# Shaping a minibinder against spore protein SP21

The target is spore protein SP21 from Desulfovibrionaceae, and the sequence here may cover just one of its domains.

Target sequence: MSEVAKKEAVKELSRFRPATDILEREDGFHIFMDMPGVSREDMAIDLEEDELTVTGRSDQCPLPGEKFVEAQFGACEYVRSISISDIVDRERIKASLENGVLELFLPKVEKVQPKRITIQAQ

Starting minibinder, 89 residues: SERLRRLLRRAFGMIFVDGGGDGPGAHAARQVIRYMQEAIALMPPEDQRELRAEHARLRREFPDDPFRQARELRRAMRRLLERRAREAQ

Backbone model:
């Protein structure tokens, strides 16, 4: 099979990196990803080791050289990976999707202090 | 070794995203690589050899991918530090 045919098949499965903004605060990292046309049921957020991967499928992706006039958008997959730091509390990561914008909150772990105890929880 | 601890705290305290170009993700990944290189230079010779070999492999396999280079180098450093902690037990 020719190399050209393989490239065209890959183009039909286009992947886009969503525009991403990162805001670091004392309590954690706030990340905003623009994924227009993605609904919650078509989005997945996976964490494996220190990599958080966001994927979202949309039928409303602008394709190169196409126009809005005839609904010339097509299917695409938004994909972005984040290497998270050791100071992120993986058990308290939160996500919300609103108006095509995914907001991720990666809270920092609380500073360990001797609570007498104690403590367990960590 | 206080400088080493500070460099590692900086490198492990960052997050970064995949992607090319001059975006914030690429800058953050390159900064992590820079902190790691400085930290490696302060480590024992055998650890330097191991981590430099891994970084050289990453540069060969992923020459235009600072995200993957940074992520995998940080993973390699973490594994090495964990191994050394077990050996000191």

The site combines strands and loops. On the target, a strand runs from R80 to S83, beside a hydrophobic patch of I22, F29, I31, I82 and I84. Target R17 and R80 supply positive charge, while E49, D50, E51 and D86 supply negative charge. The binder meets this surface mainly with a loop, around residues 15 to 18, and with its fourth helix.

All structures and outcomes here are computed predictions, not measurements. Each design adds mutations to the working design, meaning the best binder so far, and is compared with it.

## The binding loop and the helices around it

Problem: Binder V17 rests against target R80 and I82. Binder D18 forms salt bridges with target R17 and R80 and hydrogen bonds with S81. Does combining V17I and D18L reduce the binder's affinity for the target?

Solution: Yes, predicted affinity falls sharply, and both mutations are dropped. The model cannot place this binder reliably. Losing the negative charge beside the target's arginines is a plausible cause, though the two mutations are not separated here.

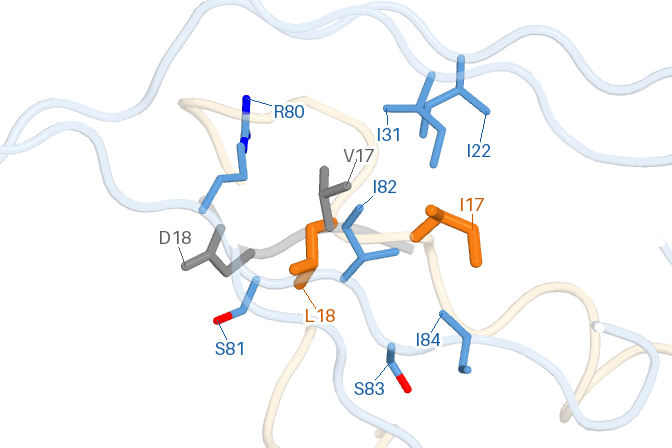
V17I and D18L overlaid on the earlier pose near target R80, S81 and I82, with old side chains gray, new ones orange and target residues blue. These views use one predicted model apiece and draw its polar contacts as dashes; the text counts only contacts that most of the models share.

Problem: Binder F12 only grazes target S85, D86 and I87, while binder F67 lies across S81, I82 and S83. Does the F12Y and F67M variant weaken or strengthen the association?

Solution: It weakens it greatly in the prediction, so the starting design stays. No dependable arrangement emerges. Methionine may cover the strand less well than a flat ring, but the added hydroxyl at position 12 could also contribute.

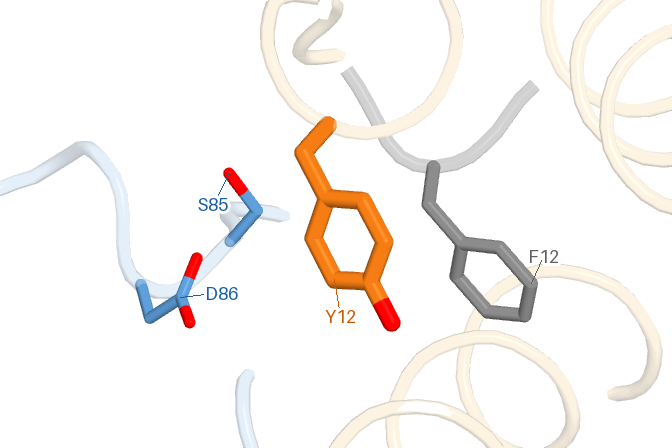
F12Y beside target S85 and D86.

Problem: Binder M14, in the loop, makes only glancing contact with target S83 and S85. Is M14N expected to increase affinity?

Solution: No, a large decrease is expected, and methionine stays. The binder's position becomes uncertain. Such faint original contacts do not explain so large a loss, although a small polar residue might alter the loop's shape.

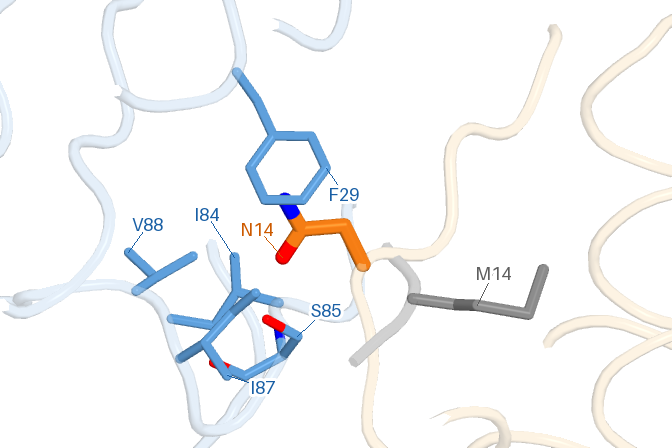
M14N superimposed on the earlier pose, near target F29, I84, S85 and I87.

Problem: Binder R6 sits in the first helix and has no lasting contact with the target. Could the charge reversal R6E boost binding?

Solution: Yes, predicted binding improves, and R6E joins the working design. The glutamate makes no lasting contact either, so the interface offers no direct explanation. An effect on the binder's own helix or overall charge is possible.

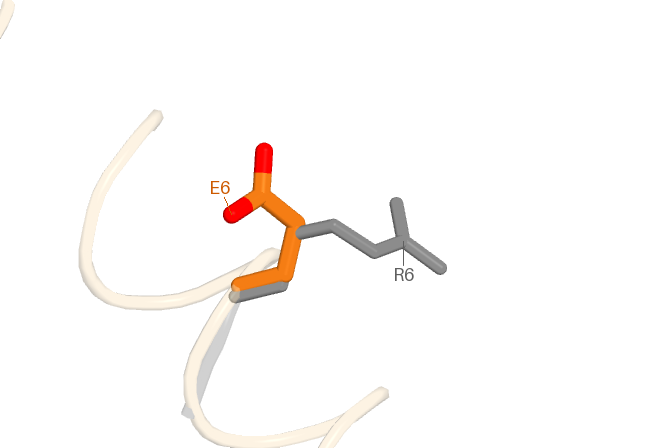
R6E on the binder, with no target residue close enough to be drawn.

## The fourth helix against the target strand

Problem: The ring of binder F67 covers target S81, I82 and S83. Does F67D reduce binding to the target?

Solution: Yes, computed binding drops steeply, and the mutation is discarded. D67 finds no steady partner. In the binder's loop, V17 trades target I82 for I22, and D18 loses its salt bridge to target R17 and its packing against R80. A short carboxylate probably cannot replace the ring's broad surface, and target E51 may repel it.

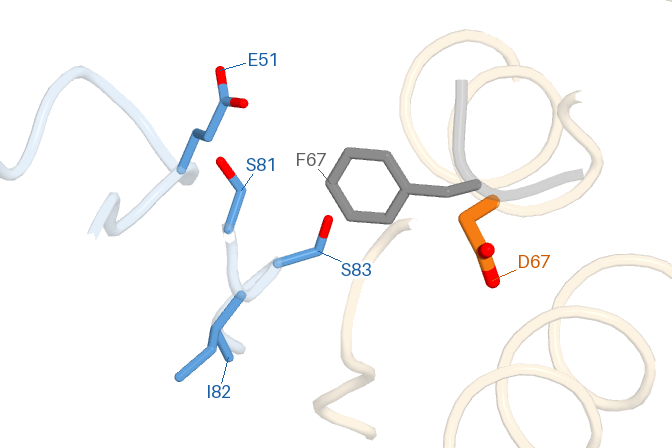
F67D with target E51, S81, I82 and S83.

Problem: Binder R74 hydrogen-bonds to target S83 and to the backbone of I84. Can we tell whether R74L damages the interface?

Solution: Binding is predicted to suffer, so arginine stays. L74 has no stable contact with the target, and neighbouring binder R75 loses its packing against target E49 and its salt bridge to E51. Leucine's side chain cannot donate hydrogen bonds, which likely accounts for part of the loss.

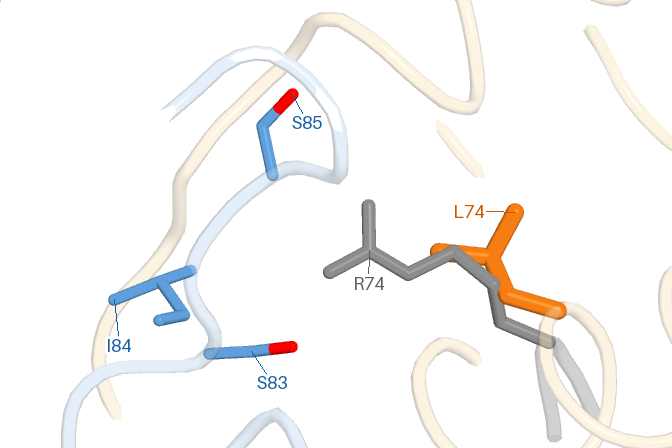
R74L facing target S83, I84 and S85.

## Strand pairing and the flanking side chains

Problem: Binder F16 pairs backbone to backbone with target S83 and also leans against it. Does F16Y reduce affinity?

Solution: Yes, modelled affinity decreases greatly, and phenylalanine is retained. The prediction no longer settles on a binding mode. Tyrosine could make the same backbone bond, so the contacts leave the cost of its hydroxyl unexplained.

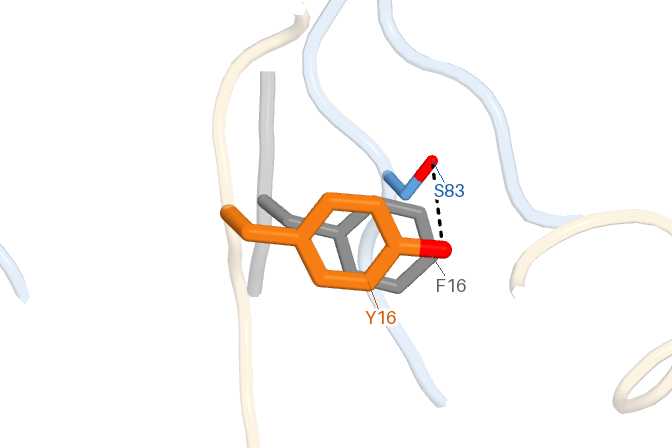
F16Y next to target S83.

Problem: Binder F16 and D18 pair with the target backbone at S83 and S81, and D18 also bridges to target R17 and R80. Do F16M and D18G together weaken or strengthen the association?

Solution: They weaken the predicted association severely, and neither is kept. No trustworthy complex results. Glycine removes a charge and may loosen the loop, while methionine removes a ring. Either could be responsible.

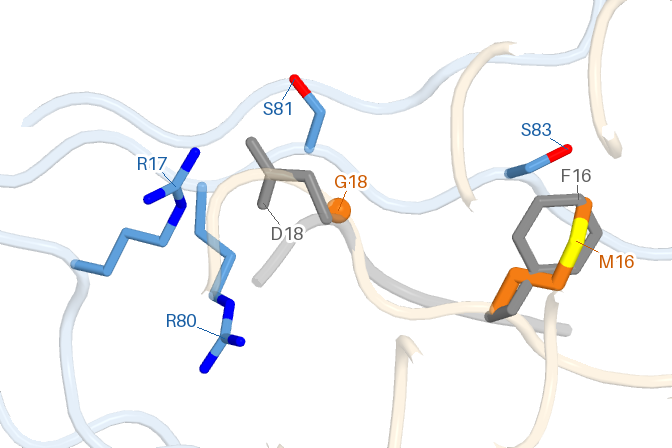
F16M and D18G laid over the earlier pose, with target R17, R80, S81 and S83.

Problem: Binder R74 bonds to target S83 and I84, and binder R78 forms salt bridges with D50 and D86. Is R74L with R78N expected to increase affinity?

Solution: No, a large decrease is expected, and the pair is set aside. The binder cannot be placed with confidence. R74L alone costs less, which suggests that removing the charge at position 78 adds to the damage.

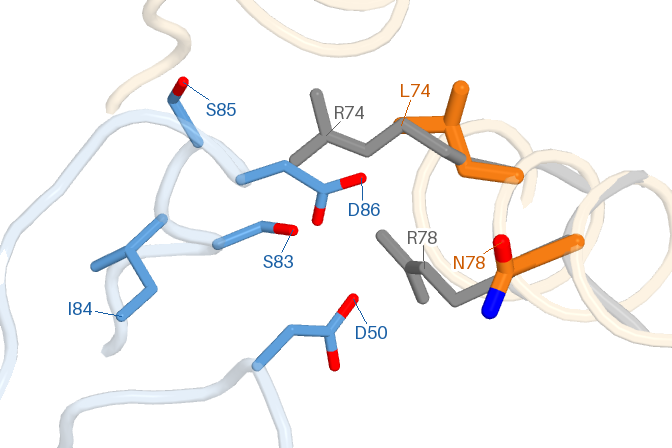
R74L and R78N on the earlier pose, near target D50, S83, I84 and D86.

Problem: In the working design, binder F12 makes backbone hydrogen bonds to target S85 and D86 and rests on D86. Binder V17 touches target R80 and I82. Could F12A with V17E boost binding?

Solution: No, predicted binding declines, and the working design is unchanged. A12 keeps only the backbone bond to target D86. E17 still touches target R80 and adds a salt bridge to it, but leaves I82. Binder R78 gains a bridge to target E49, while binder D18 stops packing against R80. The new charge pairs apparently do not repay the lost contacts, though neither mutation can be blamed alone.

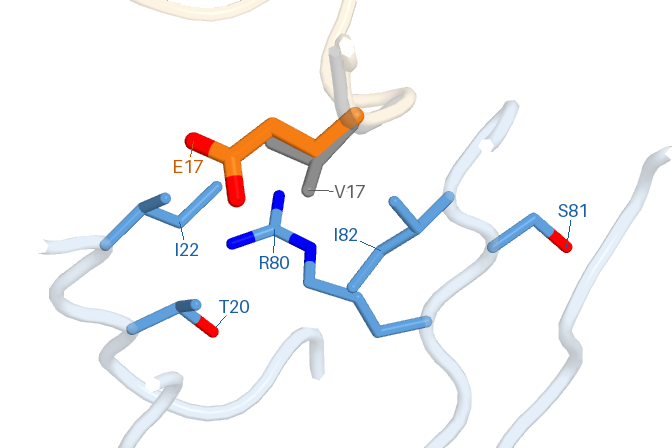
V17E among target T20, I22, R80 and I82.

Problem: Binder I15 nestles against target I22, F29, I31, I84 and S85, while binder R74 bonds to S83 and I84. Does combining I15M and R74V reduce binding?

Solution: Yes, computed binding is much weaker, and neither mutation carries forward. The resulting pose is unreliable. Flexible methionine may fit the hydrophobic patch less snugly, and valine cannot supply arginine's hydrogen bonds, but their shares are unknown.

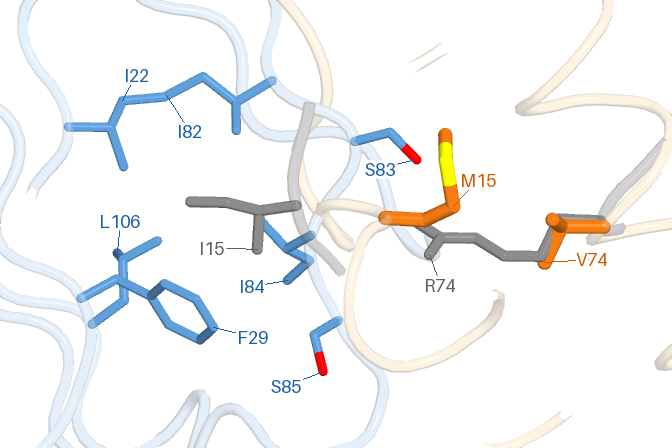
I15M and R74V overlaid on the earlier pose, with target I22, F29, S83 and I84.

## Polar contacts along the strand

Problem: Binder R74 reaches target S83 and the I84 backbone with a long, charged side chain. Does R74Q, which is polar but neutral, damage the interface?

Solution: Yes, binding is predicted to suffer badly, and R74 remains. No clear binding mode appears. Since both leucine and glutamine fall short, the position probably depends on arginine's reach or charge.

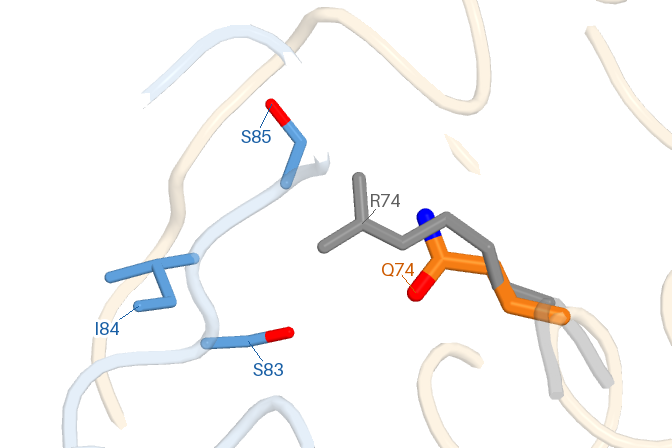
R74Q alongside target S83, I84 and S85.

Problem: Binder D18 pairs its charge with target R17 and R80 while bonding to S81. Does D18Q reduce affinity?

Solution: Yes, predicted affinity drops sharply, and the mutation is rejected. The model is unsure where the binder sits. Glutamine is both longer and uncharged, and either difference could upset this network.

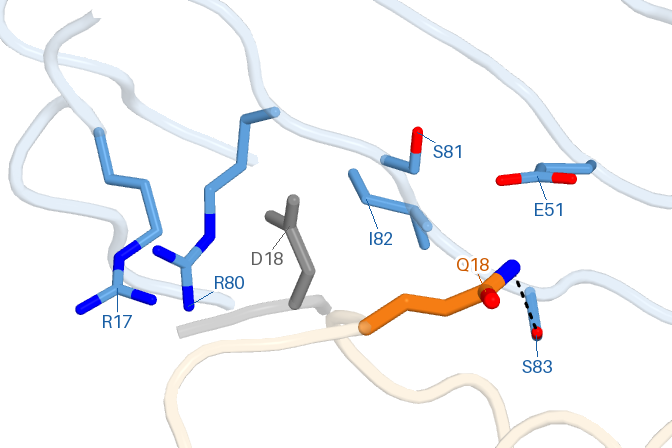
D18Q near target R17, R80 and S81.

Problem: Asparagine is about the size of binder D18 but lacks the charge that engages target R17 and R80. Does D18N weaken or strengthen the association?

Solution: It weakens the modelled association greatly, so aspartate stays. N18 keeps the backbone pairing with target S81 and hydrogen-bonds to S81 and S83, but the salt bridges vanish. Binder I15 loses target I31 and S85, and binder V17 shifts from I82 to I22. With shape so nearly preserved, negative charge looks like the key property.

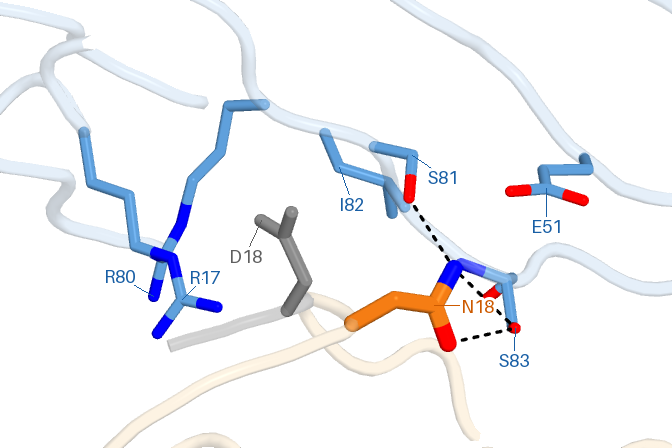
D18N with target R17, R80, S81 and S83.

## The fourth helix and the acidic patch

Problem: Binder F67 lies over target S81, I82 and S83, with E51 nearby. Is F67Y expected to increase affinity?

Solution: Yes, an increase is expected, and F67Y joins R6E in the working design. Y67 preserves the packing, extends it to target E51, and hydrogen-bonds to E51 and the S83 backbone. Binder R75 loses its bridge to E51. Tyrosine seems to suit this spot because it keeps the ring while offering a hydroxyl to polar neighbours.

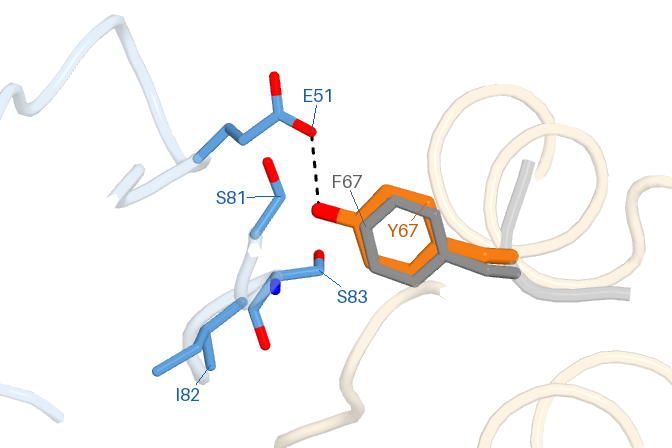
F67Y against target E51, S81, I82 and S83.

Problem: Binder M14 brushes target S83, I84 and S85, and binder R71 packs against E51 and forms a salt bridge with it. Could M14Y with R71T boost binding?

Solution: Yes, computed binding improves, and both enter the working design. Y14 only skims target S83 and S85, while T71 touches E51 and S83 and hydrogen-bonds to S83. Binder R68 and R75 now bridge to target E51, binder F12 gains packing on S85, and binder V17 loses I82. The shorter threonine may open E51 to other arginines, but the credit belongs to the pair.

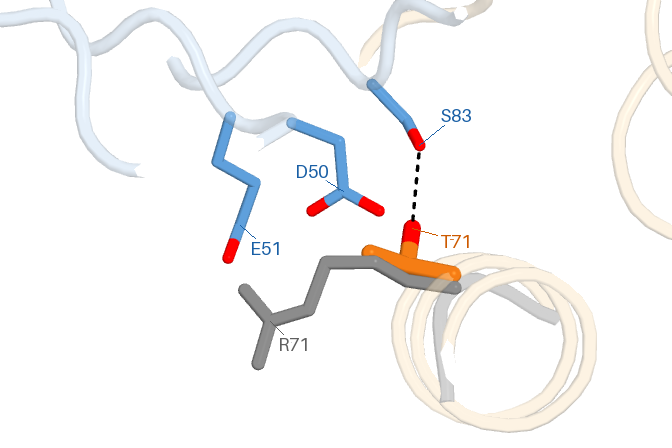
R71T near target D50, E51 and S83.

Problem: In the working design, binder R78 now lies against target E49 and forms a salt bridge with it. Does R78M reduce binding?

Solution: Yes, predicted binding falls a long way, and R78 is retained. No reliable placement is found. Methionine is long but neutral, so the positive charge is probably what matters beside this acidic loop.

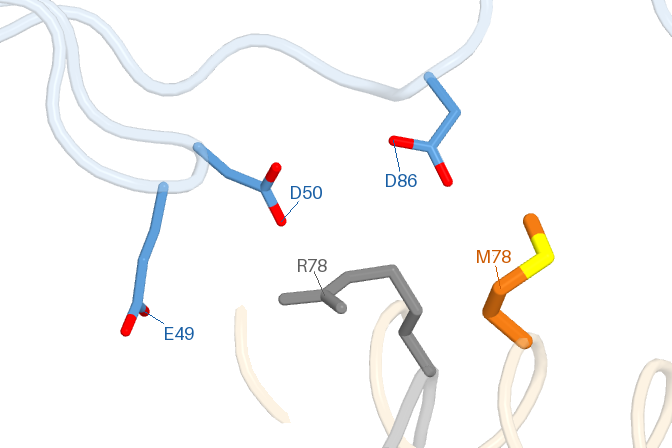
R78M facing target E49, D50 and D86.

Problem: Binder Y67 covers target E51 and S81 to S83, with hydrogen bonds to E51 and S83. Binder R74 bonds to target S83 and I84. Can we tell whether Y67I with R74V damages the interface?

Solution: Binding is predicted to suffer heavily, and neither mutation is adopted. The complex becomes too uncertain to read. These short, branched side chains plausibly give up both reach and hydrogen bonding, though their effects cannot be separated.

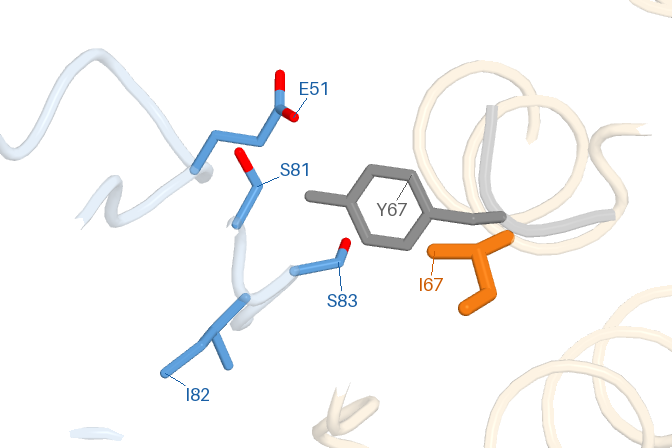
Y67I superimposed on the earlier pose, with target E51, S81, I82 and S83.

## The whole interface

The best design overall carries R6E, M14Y, F67Y and R71T. Its predicted binding is far better than that of the starting design, and its interface is modelled with confidence.

Final sequence: SERLRELLRRAFGYIFVDGGGDGPGAHAARQVIRYMQEAIALMPPEDQRELRAEHARLRREFPDDPYRQATELRRAMRRLLERRAREAQ

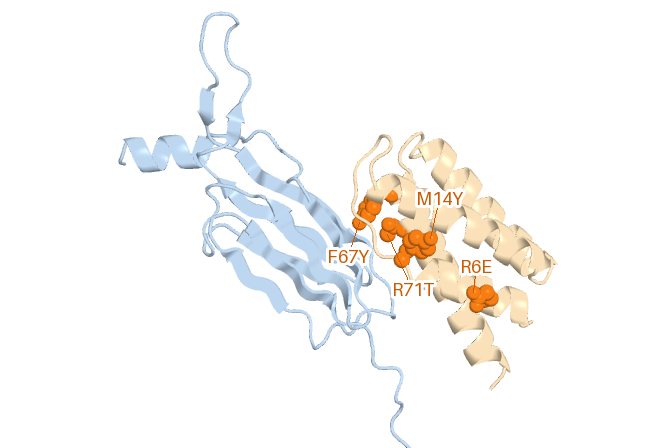
The final complex, with the target pale blue, the binder pale orange and the side chains that differ from the start as orange spheres.

The predictions favor a binder loop that pairs with the target backbone at S81 and S83. In that loop, I15 sits on the hydrophobic patch and V17 rests on target R80, though both are varied only alongside other mutations. Position 16 prefers phenylalanine to tyrosine, and position 18 calls for aspartate facing target R17 and R80.

On the binder's fourth helix, they favor tyrosine at 67 to cover the strand and bond to target E51, arginine at 74 to reach S83 and I84, and arginine at 78 beside E49. Binder R68, R75 and R79 add salt bridges across the acidic patch. Threonine at 71 is favored together with tyrosine at 14, and glutamate at 6 helps without a steady target contact.

The predictions argue against neutralizing binder positions 18, 74 or 78, removing the ring at 67, or placing asparagine at 14. Even a close chemical relative can be a poor substitute at this site, especially when it gives up a charge.